Student: The target is a PIN domain-containing protein from Archaea. Its sequence is: MSESRRREWLVIPDTNFLLVPGQFGVDIIDELHRILDVKFKVVVPNVVLDELNIIERKSWRRDLMAVKMAKKLAERFETVKIGRFGERPIDDHILDFAVKNERVIVCTNDKGLKKRLRERGIPVVHLRSKKILELEGMVE

The starting design is a 91-residue minibinder: IRMIEVSLEVFRNAPEVLDELNDPEGVEGFFPLVQELINWKNLTKKEQEQFKNMAEFLQELLIKIKKDHPQFKDEIDEKLKKLEEKKKAYN

A model of the two together, with the target as the first chain:
């Protein structure tokens, strides 16, 4: 086994990715275990939690279930502080964290953020066909 | 962590989300959650009991949705049948 496969990877979801279970009925944790064959833990950025709280206060019908599921799911994960909410776009905080740290995987469906991450060699997980997760990049 | 367990906690603790089922768009969003329970595999005995309880709750909701939204009859009947088959497999 390579050294990187024995070390724990951090899996960082963006806000919209945490909404996927409630929006599409996808078990993102089960899917992460299916597509990643390295030791990992999901860690939720503080700025993502802050955004979920704002979305919850503004939610309308379908989004309310998805937001409440996302918040309940996030309670089960460790939080990491990556910046101050409102200081910069959340994507910039996520990108900076991923660039500064080794063994980071970012979960996002945003094509712009994915492009920026992939240009820097950061592996990305995204939703395909509203049903399954797909890894783009090398996780060794 | 199983996502259907998370969803059940939400239904029980925030019943206002059930108002989403009054509209066809909300009903369509509900079906993937039902399918996730149907896809639950390799269950321990404790998880089989959880499955039966969750399935009974979802079946009751599906029956009500079918009455209120007859356009979804075929998909609801399929989901009801699959849930019942899996419930019986664990008896």
């Amino acid at each position: 086994m390579s050294e990187s496969r024995r070390r724990e990877w951090l899996v960082i979801p963006d806000t919209n990715f945490l909404l996927v279970p409630g929006q599409f009925g996808v078990d993102i944790i089960d899917e992460l275990h299916r597509i990643l064959d390295v030791k990992f833990k999901v860690v939720v950025p503080n700025v993502v939690l802050d955004e979920l709280n704002i979305i919850e206060r503004k939610s309308w019908r379908r989004d309310l279930m998805a937001v409440k599921m996302a918040k309940k799911l996030a309670e089960r994960f460790e939080t990491v502080k990556i910046g101050r909410f409102g200081e910069r776009p959340i994507d910039d905080h996520i990108l900076d964290f991923a660039v500064k740290n080794e063994r980071v995987i970012v979960c996002t469906n945003d094509k712009g953020l994915k492009k920026r991450l992939r240009e820097r060699g950061i592996p990305v997980v995204h939703l395909r066909s509203k049903k399954i997760l797909e890894l783009e990049g090398m996780v060794e | 962590i199983r996502m259907i367990e998370v969803s059940l906690e939400v239904f029980r603790n925030a019943p206002e989300v059930l108002d989403e089922l009054n509209d066809p768009e909300g009903v369509e969003g509900f079906f993937p959650l039902v399918q996730e329970l149907i896809n639950w595999k390799n269950l321990t005995k404790k998880e089989q009991e959880q499955f039966k309880n969750m399935a009974e709750f979802l079946q009751e909701l599906l029956i009500k949705i079918k009455k209120d939204h007859p356009q979804f009859k075929d998909e609801i009947d399929e989901k009801l049948k699959k849930l019942e088959e899996k419930k019986k497999a664990y008896n």

Which part of the target are we looking at?

Tutor: The site combines two stretches of helix and loop, roughly P21 to E31 and W60 to F77, with both nonpolar and charged side chains. All structures and outcomes here are computed, so the rankings describe predicted interfaces and rest on no experiment.

Student: What does E16D, in the binder's second helix, do?

Tutor: It is predicted to be neutral, so the start remains our reference, the best design so far and the one each mutation is made on. The side chain shortens but keeps its charge. Neither design is placed reliably on the target, which leaves no contacts to compare.

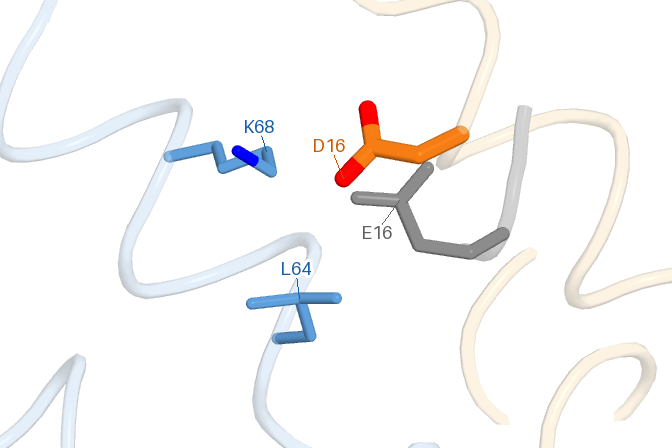
E16D with target L64 and K68, showing the old side chain in gray, the new one in orange and target residues in blue. Each close-up shows one of several predicted models, with close polar atoms joined by dashes; only those that persist from model to model count as bonds in the text.

Student: And P32I/L33E, in the third helix?

Tutor: That design is a poorer predicted binder. It swaps a proline for a branched side chain and a nonpolar leucine for an acid. With the binding geometry uncertain before and after, neither mutation can be singled out.

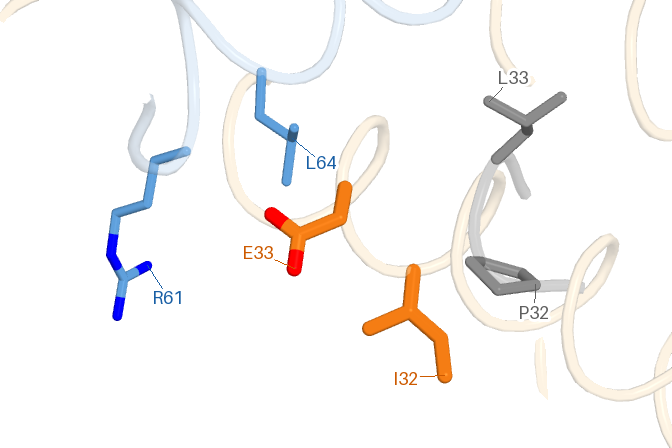
P32I/L33E with target R61 and L64, the old binder superimposed on the new pose.

Student: How does Q50L fare?

Tutor: Predicted affinity is lower. A polar amide in the binder's fourth helix becomes nonpolar, but there is still no dependable arrangement of the complex to explain why that matters.

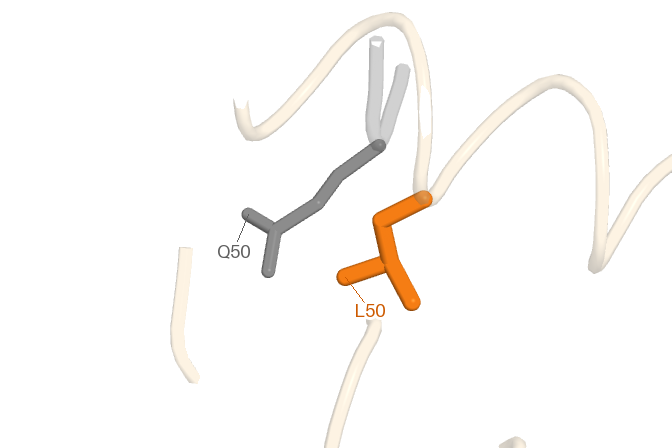
Q50L, with no target residue near enough to be drawn.

Student: What about V6L, in the first helix?

Tutor: It is predicted to be deleterious. Leucine is nonpolar like valine, but longer and differently branched, so shape may matter here. That is only an inference, since neither design has a well-defined placement.

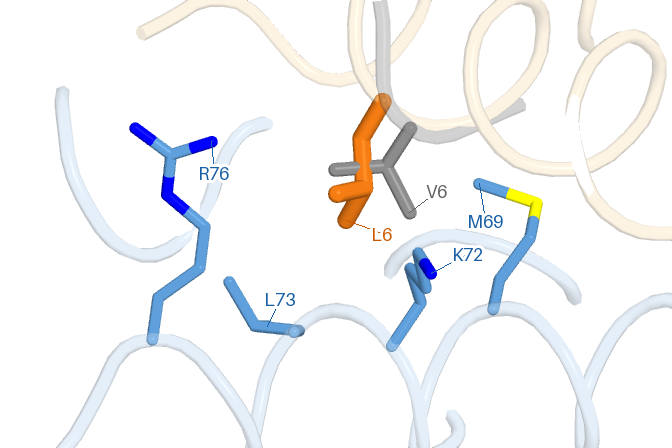
V6L with target M69, K72, L73 and R76.

Student: And its neighbor, S7F?

Tutor: The modelled interface improves, and this design becomes the reference. With serine, the binder has no settled position. With phenylalanine it has one, and the ring lies against target M65 and M69. Flexible, nonpolar methionines fit well around aromatic rings, so F7 plausibly supplies an anchor that a small polar serine cannot.

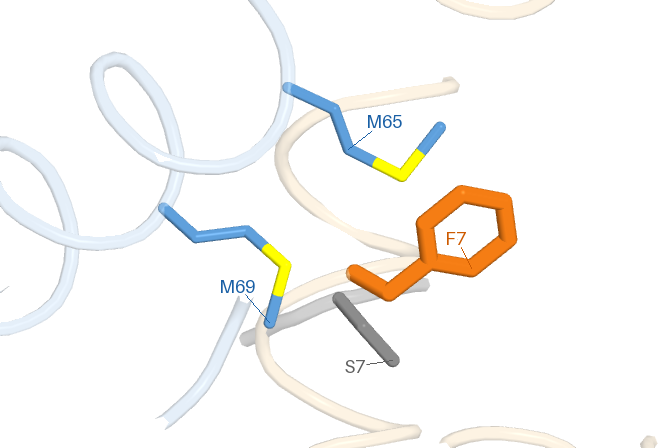
S7F with target M65 and M69.

Student: With F7 carried forward, what comes of E9Y/V17W?

Tutor: The pair is predicted to destabilize the complex. In the reference, binder E9 in the first helix touches target K72, while V17 in the second meets target M65 and K68. With both made aromatic, the placement becomes uncertain. Crowding or the loss of an acid beside a lysine could be responsible, but the effects cannot be separated.

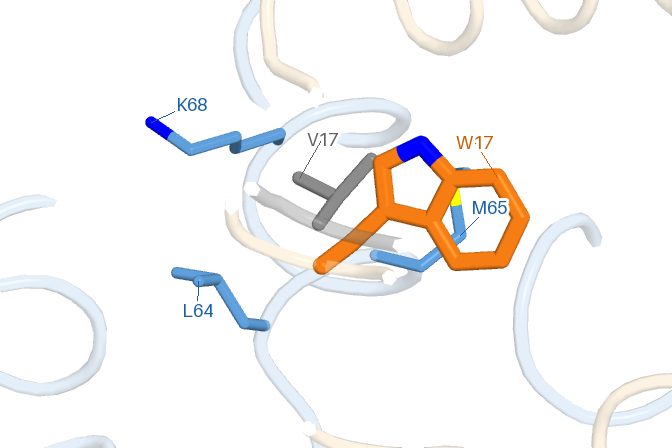
V17W, from E9Y/V17W, with target L64, M65 and K68.

Student: What about E9R/E25D?

Tutor: Predicted affinity is far lower. Binder E9 lies against target K72 in the reference, and E25, in the third helix, forms a salt bridge with target R62. The variant has no reliable docking arrangement. Arginine may be repelled by K72, and the shorter aspartate may struggle to reach R62, though either mutation could account for most of the loss.

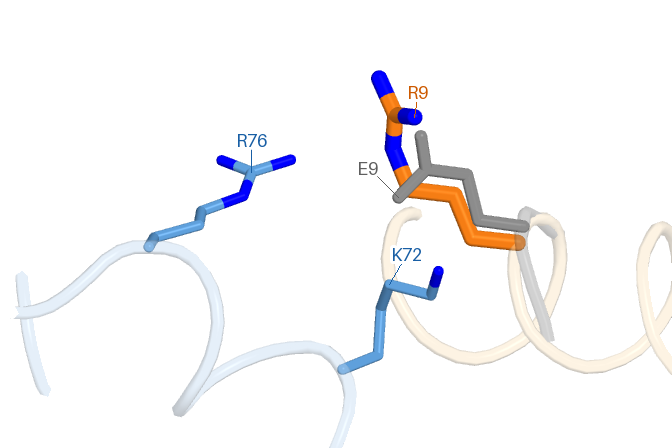
E9R, from E9R/E25D, with target K72 and R76, the variant superimposed on the earlier design's pose.

Student: How does E20I, in the second helix, compare?

Tutor: It gives a poorer predicted binder. E20 sits among target R61, R62, L64 and M65 and hydrogen-bonds to the backbone of L64 and M65. An isoleucine side chain cannot make those bonds, which may be why the binder's position is no longer well defined.

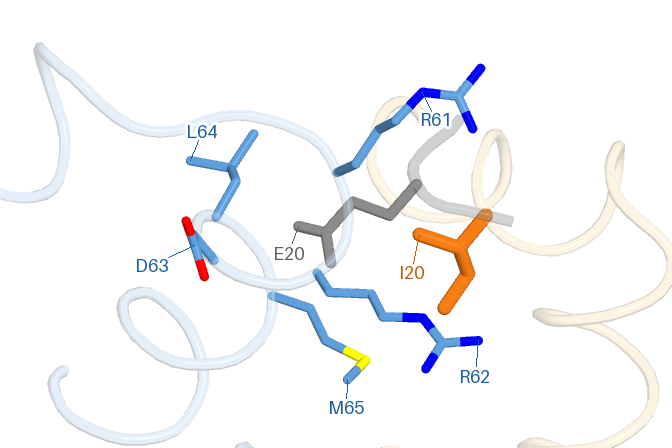
E20I with target R61, R62, D63, L64 and M65.

Student: And I1W, in the loop at the binder's N-terminus?

Tutor: Predicted affinity is about the same, so the reference keeps I1. Isoleucine touches target L73 and R76, and tryptophan additionally reaches I29 and F77. A wider footprint does not automatically make a better design.

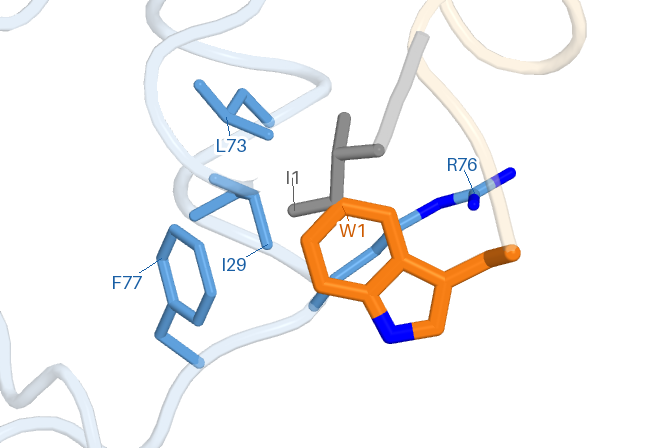
I1W with target I29, L73, R76 and F77, the old binder superimposed on the new pose.

Student: What happens with V6A?

Tutor: The modelled interface deteriorates sharply. V6 rests against target M69 and K72, and trimming it to alanine leaves the placement unresolved, perhaps by opening a gap. Leucine also ranks lower, although in the starting background, so valine's size and shape appear to suit this position.

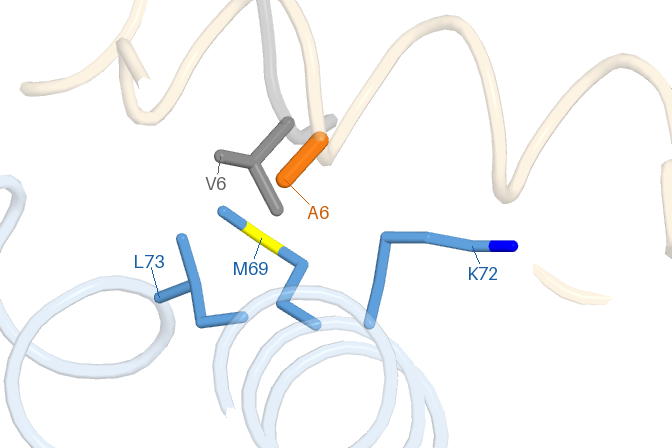
V6A with target M69, K72 and L73.

Student: What about D19P/E20D, both in the second helix?

Tutor: Together they are predicted to be deleterious. In the reference, D19 contacts target R61 and E20 bonds to the target backbone at L64 and M65, whereas the variant cannot be positioned with confidence. Proline may disturb the helix, and aspartate may be too short for those bonds. This design does not distinguish the two explanations.

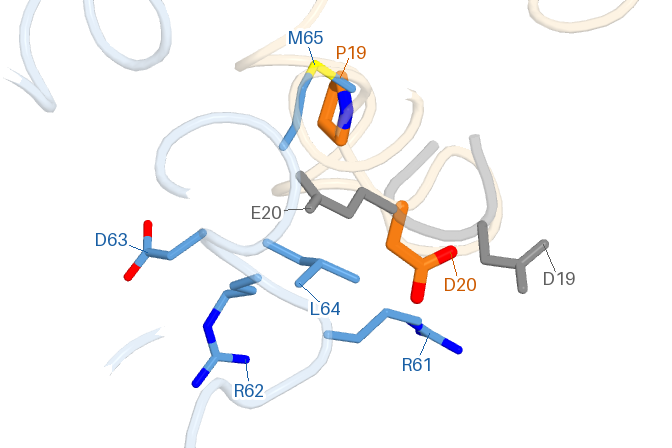
D19P/E20D with target R61 through M65, the variant superimposed on the earlier design's pose.

Student: And L33F/E36L, both in the third helix?

Tutor: This is a far better predicted binder, and it becomes the reference. Binder L33 touches only target M69, while F33 also reaches G22, M65 and A66. Binder E36 holds a negative charge near target D27, whereas L36 removes that charge and lies along G25, V26, D27 and M69.

The binder also shifts. Its M3 and V6 now meet target L73, and its F30 meets M65, while F7 leaves M65, E9 leaves K72 and E20 leaves R62. Fuller nonpolar packing and relief of repulsion probably both help, but neither mutation is tested alone.

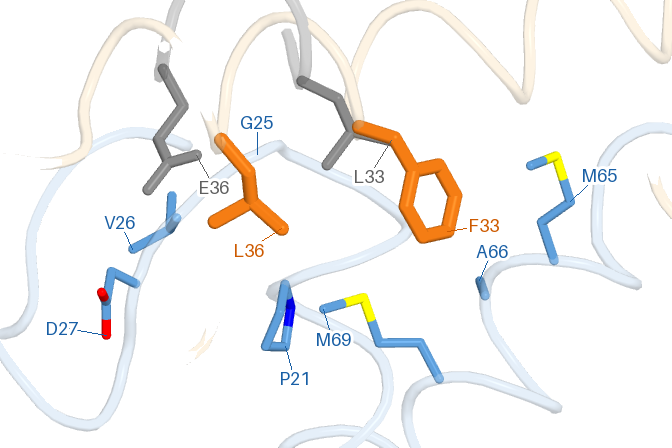
L33F/E36L with target P21, G25, V26, D27, M65, A66 and M69.

Student: On that background, what does I1M do?

Tutor: The modelled interface is essentially as good as before, and I1 stays. Methionine keeps isoleucine's contacts with target R76 and F77 and adds L73. Taken with tryptophan, this suggests that the terminal position accepts various nonpolar side chains without much preference.

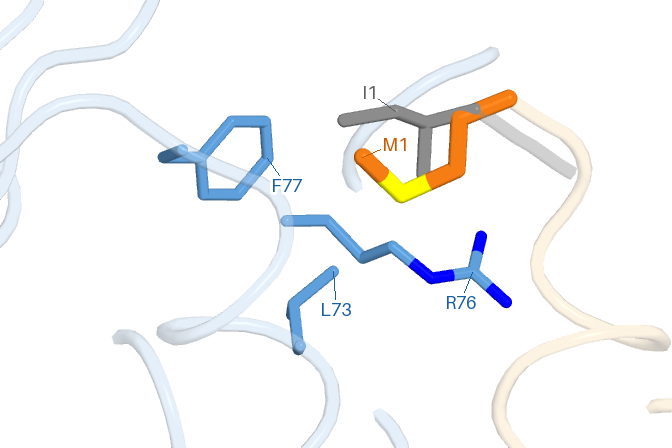
I1M with target L73, R76 and F77.

Student: How about V10F, in the first helix?

Tutor: Predicted affinity is higher, so F10 joins the reference. Valine contacts target K68, M69 and K72, while phenylalanine contacts M65, K68 and M69. Elsewhere, binder E9 regains target K72 and binder A14 loses K68. The ring now spans both methionines, which likely covers this nonpolar patch better.

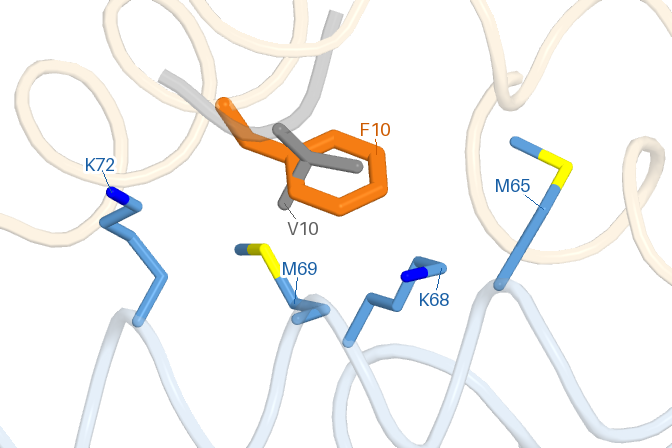
V10F with target M65, K68, M69 and K72.

Student: What does F10E/G26D do?

Tutor: It is predicted to destabilize the complex greatly. E10 keeps target K68 but gives up M65 and M69. In the third helix, G26 only grazes target R61 and R62, whereas D26 rests on R61 and hydrogen-bonds to the R62 backbone. Binder E5 gains a salt bridge with R76, but V6, E9 and E20 lose target M69, K72 and L64, respectively. Lost packing seems to outweigh the new polar bonds, though the blame cannot be assigned to F10E alone.

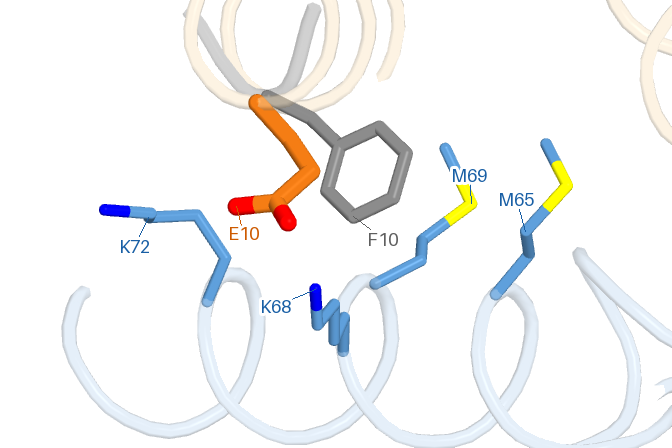
F10E, from F10E/G26D, with target M65, K68, M69 and K72.

Student: And F30I, in the third helix?

Tutor: The mutation is predicted to be neutral, and the reference keeps F30. Phenylalanine lies against target M65, which isoleucine hardly reaches. Binder E20 picks up target R61 and L36 picks up P21, while binder F11 loses M65 and F33 loses A66. These changes may offset each other, or F10 and F33 may already cover M65 adequately.

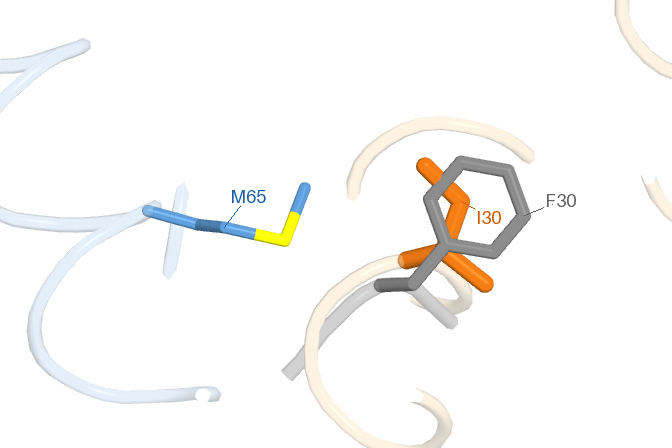
F30I with target M65.

Student: What about L36T?

Tutor: That design is a much poorer predicted binder. Leucine extends along the target loop at G25, V26 and D27, but threonine reaches only G25. Binder P32 also loses target Q23 and F24, and E9 loses K72, although M3 gains I28. Since threonine is uncharged too, avoiding repulsion from D27 is apparently not enough. Leucine's length and nonpolar surface seem to matter in their own right.

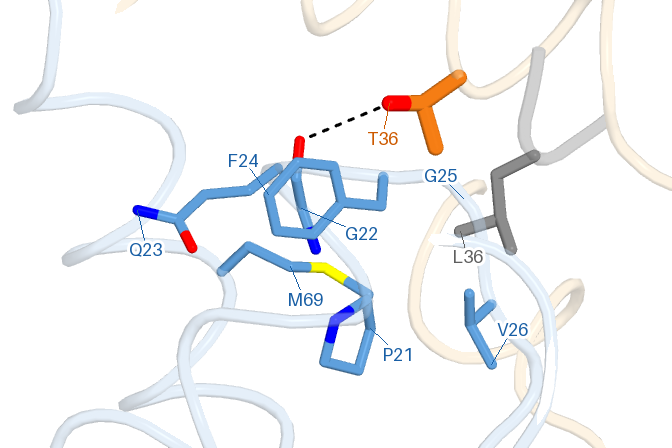
L36T with target P21 through V26 and M69.

Student: And W40L, in the loop after the third helix?

Tutor: It is predicted to be beneficial and is kept in the reference. Tryptophan touches target D27 and hydrogen-bonds to it, while leucine retains the contact without the bond. Binder L36 gains target P21 and N42 gains a hydrogen bond to D30, as F11 loses M65. The smaller side chain may let this loop and its neighbors settle more favorably.

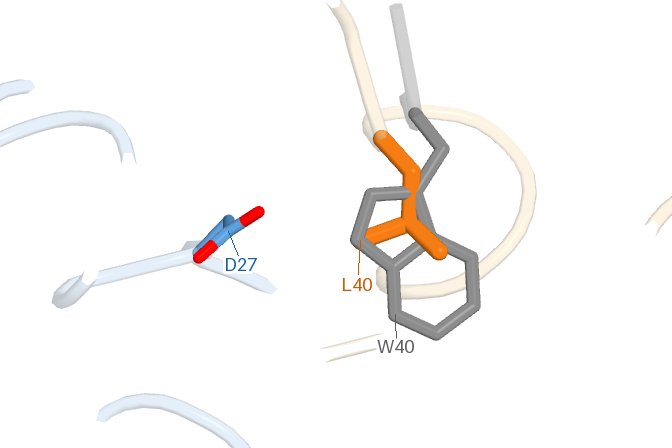
W40L with target D27.

Student: Which design ranks best overall?

Tutor: The one carrying S7F/V10F/L33F/E36L/W40L. It is a far better predicted binder than the start, and its interface is modelled with confidence. Its sequence is: IRMIEVFLEFFRNAPEVLDELNDPEGVEGFFPFVQLLINLKNLTKKEQEQFKNMAEFLQELLIKIKKDHPQFKDEIDEKLKKLEEKKKAYN

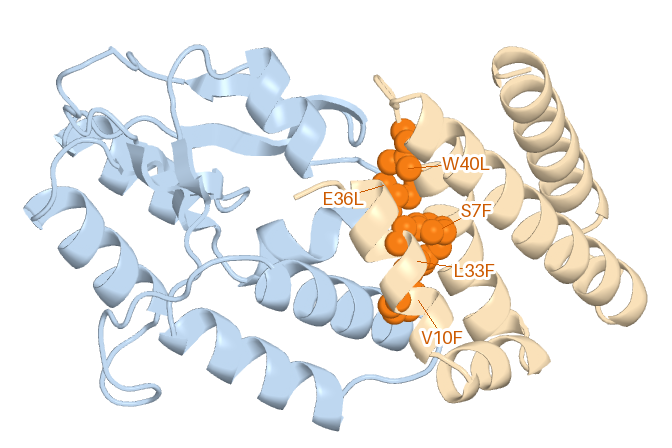
The whole final complex, with the target in pale blue, the binder in pale orange and side chains that differ from the start as orange spheres.

Student: So what does this target want from a binder?

Tutor: The predictions favor nonpolar coverage of target M65 and M69, supplied by phenylalanines at binder positions 7, 10 and 33, although F33 is only assessed together with L36. They favor leucine at 36 along the target's G25 to D27 loop, leucine over tryptophan at 40, and valine at 6 beside target K72, L73 and R76.

Around that core, the modelled charges are complementary. Binder E5 and E9 pair with target R76, D23 with R61, E28 with R62, and K41 with E31. Glutamate also appears worth keeping at binder position 20, near target L64, while positions 1 and 30 tolerate the nonpolar alternatives tried.

The predictions argue against alanine at 6, threonine at 36 and isoleucine at 20. Less directly, because the evidence comes from paired mutations, they discourage an acid at 10 or 36, a positive charge at 9 and a proline at 19. Extra contacts alone are a poor guide, and what seems to count is a side chain whose size and chemistry match the surface it faces.